Substitutions in a minibinder against a Mucoromycota DUF866-domain-containing protein

The target was a DUF866-domain-containing protein from Mucoromycota.

Target sequence: MVKLGLYIKAELENVTDLIPAEDYEWHFKIECTSCHEVDESWISFNQHDEYEMNSSRGSANLVMRCKFCKRDMNAKFDSSFKIKKYDVEENNKFQKIAQFDCRSLELVDFEPRDTWICKGADSDTVFEDVDLITDEWVGYDEKSGMPVSISNIEVNFIKEK

Starting binder sequence: DREEIARIIFEAILRVLRRRFPGASEEELYRLLEELEIEIRIRPEDDEDGKEKFEVEVYFEEDGEPRVYEGRVNPSFAKLFERYLEQQ

A model of the two together, with the target as the first chain:
């Protein structure tokens, strides 16, 4: 079992506390650690749906077999790490937002899609329908009178202890 | 206020343009806005379950070649842009 941290770097303007919505569907590219093949398709899972593992007791958020070598693989959100907001105080720097327990697979890419949530950096405005698929989101904060934006997302995975 | 709305719109556009012209000063970006004859389109995306999504496209021609930058905007920005267009 490998613990894998997901780090993102983003450019925020006049917003902060960027986090996926509670029902967010996370999209990854996955590498099998047995045969090292990477499926070009995006594979998705979420925090709430759990499935029984084929070859062991317990459950995971993703249960699948490698389509190349048929190895049983799974991934789950690490219960010791709560999903963390991206903070504008560390803007344009990598921040850890999630951690996963992976068995027989590695997460090798992450694609932000809809839906994310953030708030005005200096206002009470909450933005609940942020879609990051184009890597450019622009909004207007009616309470502050300022334009807001999120762009230039970079992704990194780091093995954790 | 017409001038305030125009300023907010232009600030948002300048953020998009800084991706194309990194290192340009604010004054240089304003000159590019005039020279490039920029066209901005905001249109709704498919609306599922009451979610309001809008796509923005920033079009301009550079050296005879079209350039398109795509993004998403929230409903408040889309309304602000609509008001701007009504005022010219």
């Amino acid at each position: 079992m490998v613990k894998l941290g997901l780090y993102i770097k983003a450019e925020l303007e006049n917003v902060t506390d960027l986090i996926p919505a509670e029902d967010y569907e996370w999209h990854f590219k996955i590498e099998c650690t047995s045969c090292h093949e990477v499926d070009e398709s995006w594979i998705s899972f979420n925090q709430h749906d759990e499935y029984e593992m084929n070859s062991s007791r317990g459950s995971a958020n993703l249960v699948m077999r490698c389509k190349f070598c048929k190895r049983d693989m799974n991934a789950k959100f690490d219960s010791s790490f709560k999903i963390k907001k991206y903070d504008v105080e560390e803007n344009n720097k990598f921040q850890k937002i999630a951690q996963f327990d992976c068995r027989s697979l590695e997460l090798v890419d992450f694609e932000p899609r809809d839906t994310w949530i953030c708030k005005g950096a200096d206002s009470d405005t909450v933005f609940e329908d942020v879609d990051l698929i184009t890597d450019e989101w622009v909004g207007y904060d009616e309470k502050s009178g300022m334009p807001v934006s999120i762009s230039n997302i970079e992704v990194n995975f780091i093995k954790e202890k | 206020d017409r001038e305030e709305i125009a300023r907010i719109i232009f600030e948002a556009i300048l953020r998009v343009l800084r991706r194309r012209f990194p290192g340009a000063s604010e004054e240089e970006l304003y000159r590019l806005l005039e020279e490039l004859e920029i066209e901005i389109r905001i249109r709704p995306e498919d609306d599922e379950d009451g979610k309001e999504k809008f796509e923005v496209e920033v079009y301009f021609e550079e050296d005879g070649e079209p350039r398109v930058y795509e993004g998403r905007v929230n409903p408040s920005f889309a309304k602000l842009f609509e008001r701007y267009l009504e005022q010219q």

All structures and binding effects described here were inferred by computation, not observed experimentally.

Mutant 1. In predicted binding, E11Y with G71V and R72Q was an improvement over the starting design. In the binder's first helix, Glu11 had rested only on target Pro147, whereas Tyr11 also packed against Glu13, Val138 and Ser149 and hydrogen-bonded to Glu13 and Ser149. In the binder's third strand, Val71 packed against target Glu136 and Val138, where glycine had offered no side chain. Gln72 gave up arginine's salt bridge to target Asp131 but kept the backbone hydrogen bonds to Glu136 and Val138. The added packing may have outweighed that loss, and this mutant became the current lead.

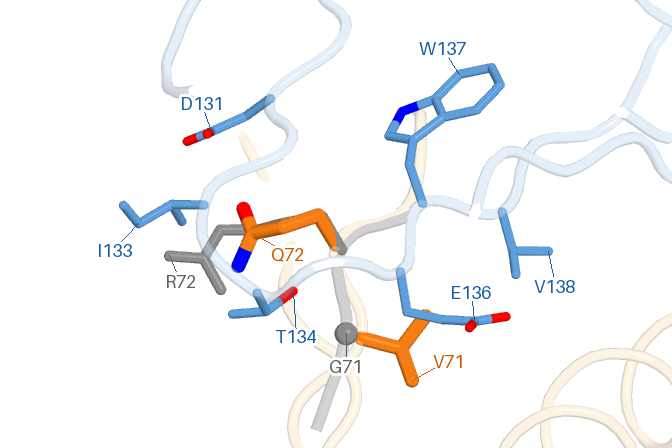
R72Q and G71V near target Asp131, Glu136 and Val138, with old side chains gray, new ones orange and target residues blue. In every panel, a dashed line is a polar contact in that particular model; some don't hold up in repeat predictions, and the text doesn't count them.

Mutant 2. All told, the E4D and Q72E variant was predicted to bind more weakly than the current lead. Binder Glu72 placed a negative charge beside target Asp131 and lost the backbone hydrogen bond to Glu136. Repulsion was a plausible cause, though position 4 in the first helix also lost its faint contact with target Gly145.

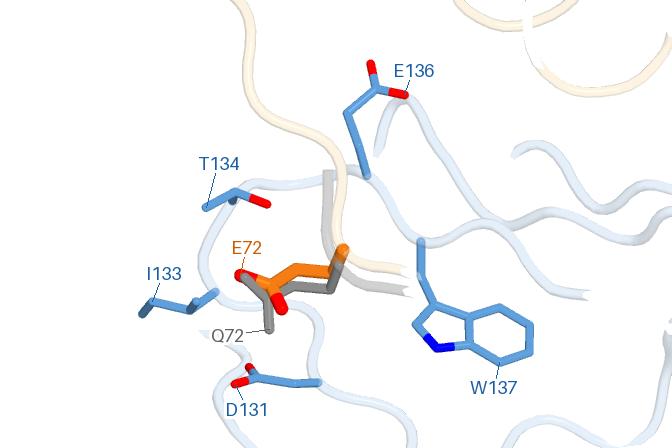
Q72E with target Asp131, Glu136 and Trp137.

Mutant 3. The model indicated that E70L with Q72Y weakened the interface. Binder residue 70, in the third strand, only grazed target Thr134 before and after. Tyr72 spread across target Asp131, Ile133 and Thr134 but lost the backbone bond to Glu136, suggesting that extra side-chain contact did not make up for poorer strand pairing.

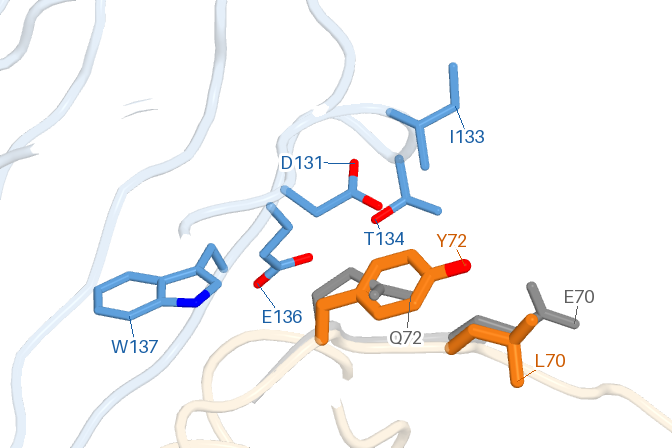
Q72Y and E70L near target Asp131, Ile133, Thr134 and Glu136.

Mutant 4. For predicted binding, A12L with V56F was a gain over the current lead, and both were carried forward. Leu12, in the binder's first helix, packed against target Val138 as alanine had, while residue 56 in the second strand made no lasting target contact in either form. The larger side chains may have filled space around Val138 or within the binder, but the contacts did not explain the gain.

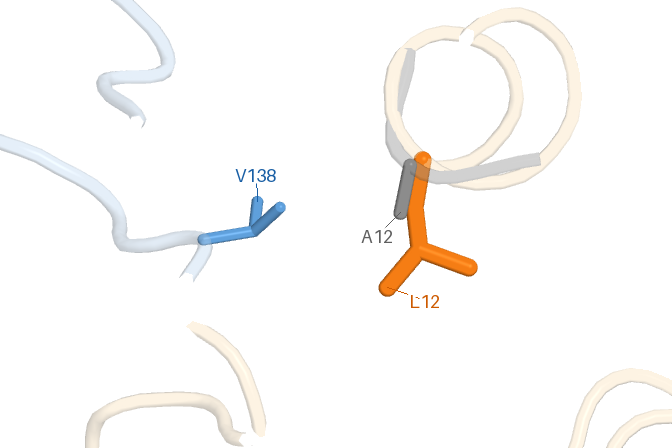
A12L beside target Val138.

Mutant 5. Overall, the K79R and L80I variant was expected to bind more strongly, and it became the current lead. In the binder's third helix, Arg79 formed a salt bridge with target Glu142, which the shorter lysine had not steadily reached. Ile80 packed on target Tyr140 as leucine had, and binder Arg19 picked up a hydrogen bond to target Asn152. The new bridge was the likeliest contributor, although neither substitution was tested alone.

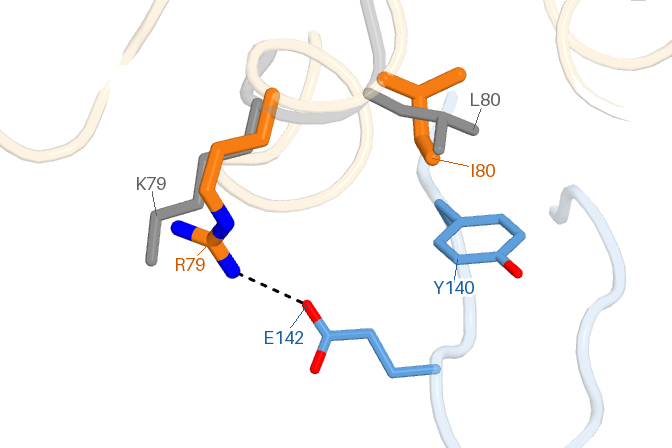
L80I and K79R with target Tyr140 and Glu142.

Mutant 6. According to the model, E4S with R19L greatly weakened the interface. Arg19, in the binder's first helix, had formed salt bridges with target Asp135 and Glu136 and hydrogen bonds to Asn152 and the Asp135 backbone. Leucine could supply none of these, and binder Tyr11 also lost its hold on target Val138 and Pro147. Since Ser4 gave up only a marginal contact, losing the arginine probably mattered more.

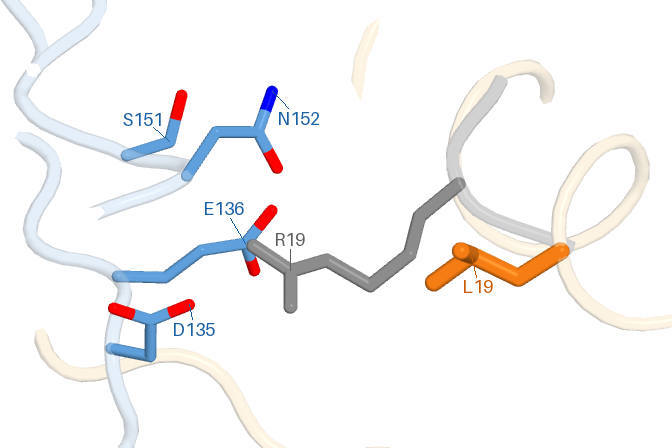
R19L with target Asp135, Glu136, Ser151 and Asn152.

Mutant 7. In terms of predicted binding, Y11R with Q72K and R79H was a large step backward. Binder Arg11 traded tyrosine's broad packing for a salt bridge to target Glu13, while binder Arg15 lost its own bridge to that residue. Lys72 lost the backbone bond to target Glu136, and His79 no longer engaged Glu142. With three sites disturbed, no single substitution could be blamed.

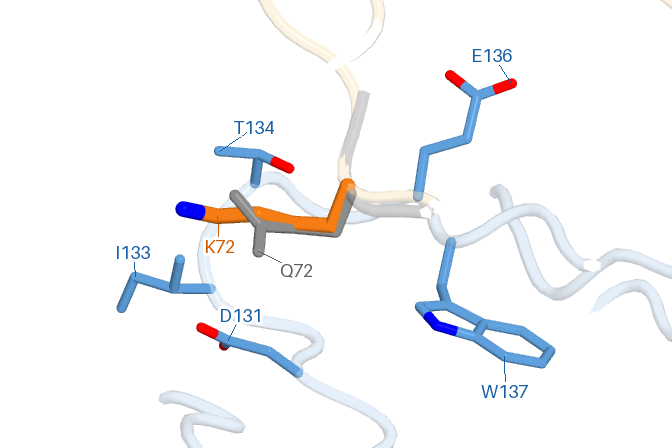
Q72K with target Asp131, Thr134 and Glu136.

Mutant 8. The E4R and S76A variant was predicted to bind about as well as the current lead, which was retained. Binder Arg4 gained a hydrogen bond to target Tyr140. Ala76, in the third helix, still packed against target Tyr140 and Glu142 but lacked serine's hydrogen bond to Glu142. Either both changes mattered little or they offset each other.

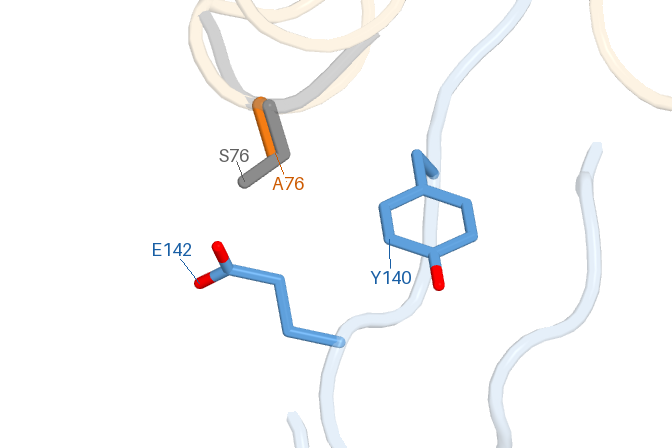
S76A with target Tyr140 and Glu142.

Mutant 9. Modelling suggested that V71D with V73Y severely weakened the interface. Both valines in the binder's third strand had packed on target Val138, with Val71 also touching Glu136, and neither replacement kept a steady contact. Aspartate probably suited this greasy spot beside an acid poorly, and tyrosine may have been too bulky.

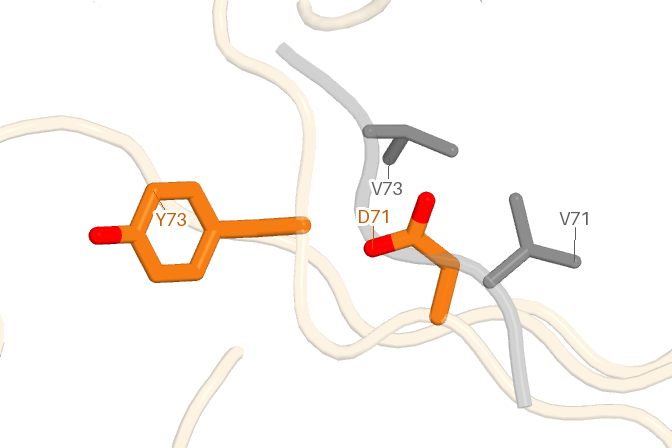
V71D and V73Y, with the old binder laid onto the new pose and no target residue close enough to draw.

Mutant 10. For predicted binding, K53Y with E70L and S76W fell far below the current lead. Lys53, in the binder's second strand, had formed salt bridges with target Asp114 and Asp131, which the uncharged tyrosine only brushed. Leu70 lost a backbone hydrogen bond to target Thr134. Trp76 kept its packing, but neither it nor binder Arg79 now bonded to target Glu142. Losing charge pairs at both acidic sites could account for the drop.

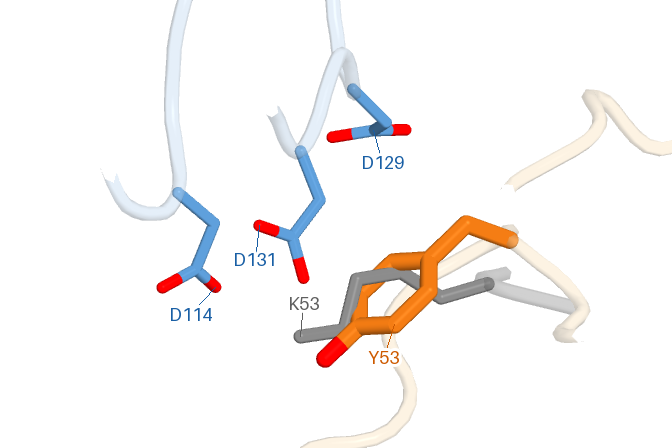
K53Y with target Asp114, Asp129 and Asp131.

Mutant 11. Taken together, I8V and Y11R were expected to make binding weaker. In the binder's first helix, the smaller Val8 touched target Pro147, whereas isoleucine had packed on Tyr140. Arg11 again bridged to target Glu13 without tyrosine's packing on Val138, Pro147 and Ser149, suggesting that a complementary charge was a poor exchange for the ring.

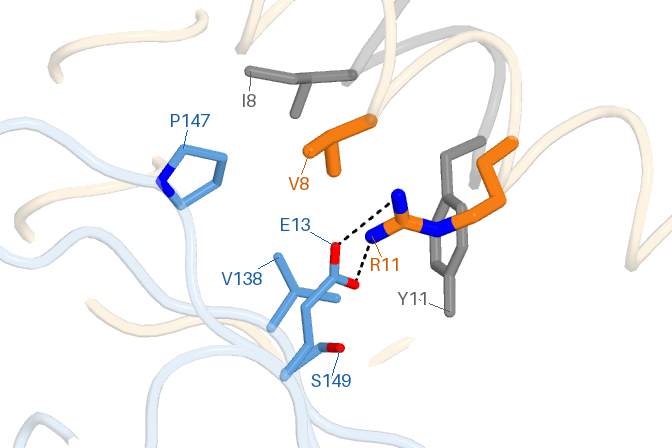
Y11R and I8V near target Glu13, Val138, Pro147 and Ser149, with the old binder laid onto the new pose.

Mutant 12. The model indicated that N74T with I80Y greatly weakened the interface. Asn74, in the loop after the binder's third strand, had packed on target Trp137 and Gly139 and hydrogen-bonded to the backbone of Val138 and Tyr140. Binder Ile80 had rested on that same Tyr140. The mutant could not be placed reliably on the target, so its contacts offered no explanation.

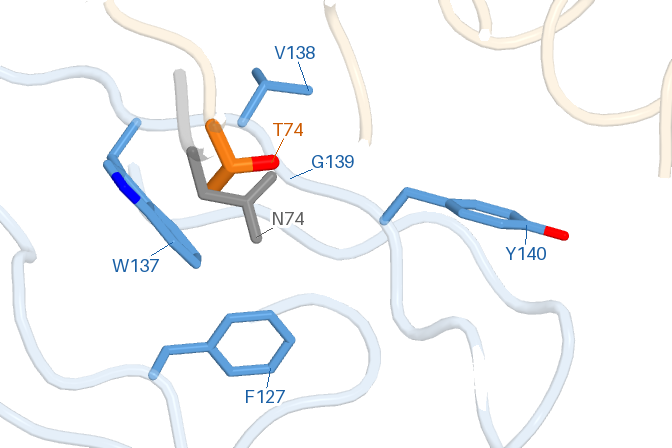
N74T with target Trp137, Val138, Gly139 and Tyr140.

Mutant 13. In predicted binding, Y11Q with R15K was a major setback. Binder Gln11 kept none of tyrosine's steady contacts. One helical turn away, Lys15 retained arginine's links to target Glu136 and Ser149 but lost those to Glu13 and Ser151. Arginine's broad guanidinium group can reach more partners than lysine's amine, so both substitutions may have loosened this helix.

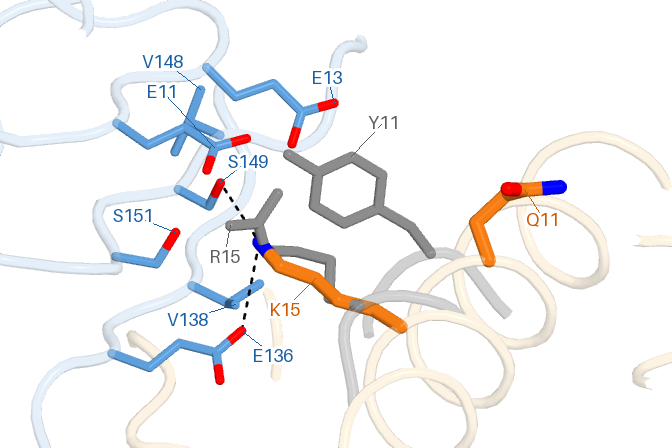
R15K and Y11Q with target Glu13, Glu136, Val138, Ser149 and Ser151.

Mutant 14. On balance, the E52D and E55D variant was predicted to bind much like the current lead and was not kept. Neither binder glutamate had steadily touched the target. Asp52, in a loop, came near the like-charged target Asp129, and Asp55, in the second strand, grazed Thr134. Both positions appeared peripheral.

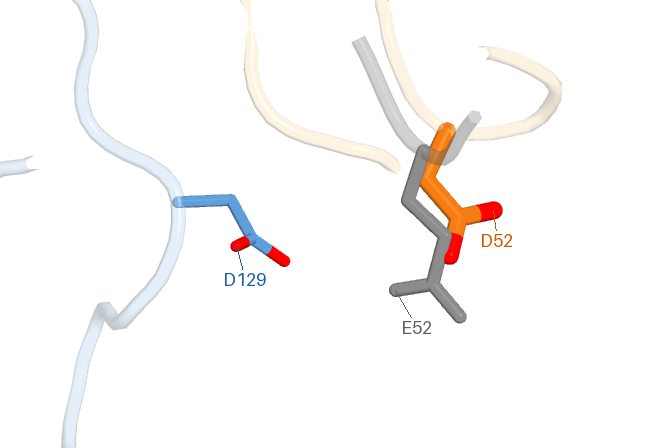
E52D near target Asp129.

Mutant 15. The model suggested that I8V with K53F sharply weakened the interface. Binder Val8 still packed on target Tyr140, but Phe53 lost lysine's salt bridges to Asp114 and Asp131, and binder Arg19 lost hydrogen bonds to target Asp135 and Asn152. As with tyrosine at position 53, an uncharged ring seemed ill suited to these acidic loops, though Val8 may have contributed.

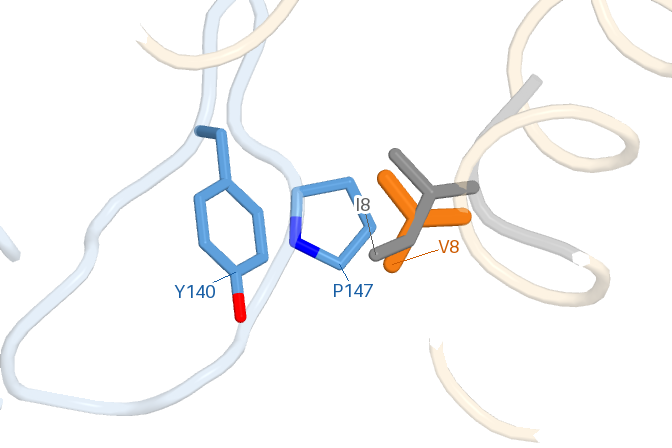
I8V with target Tyr140 and Pro147.

The best design was mutant 5, carrying E11Y, A12L, V56F, G71V, R72Q, K79R and L80I. It was predicted to bind far better than the starting design, with a confidently modelled interface.

Final binder sequence: DREEIARIIFYLILRVLRRRFPGASEEELYRLLEELEIEIRIRPEDDEDGKEKFEFEVYFEEDGEPRVYEVQVNPSFARIFERYLEQQ

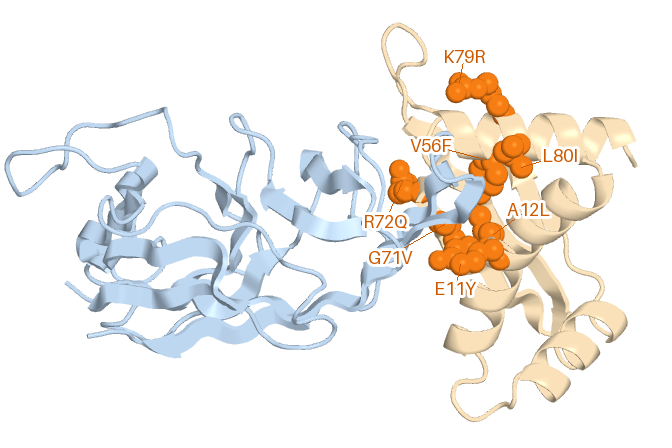
The final complex, with the target pale blue, the binder pale orange and side chains that differ from the start as orange spheres.

The predictions favored a binder that paired its backbone with the target strand at Glu136 and Val138, through Gln72 and Asn74, and covered target Val138 and Tyr140 with hydrophobic side chains. Binder Leu12, Val71, Val73 and Phe77 met Val138, while Ile8, Phe77 and Ile80 met Tyr140. Tyrosine suited binder position 11, where it could both pack and hydrogen-bond.

Around this center, the predictions favored positive binder residues facing the target's acids: Arg15 at Glu13 and Glu136, Arg19 at Asp135 and Glu136, Lys53 at Asp114 and Asp131, and Arg79 at Glu142. They disfavored mutants that removed those charges, replaced binder Tyr11, Val71 or Val73, or put glutamate, tyrosine or lysine at position 72. Because substitutions were always tested in combination, each single-position preference remained an inference.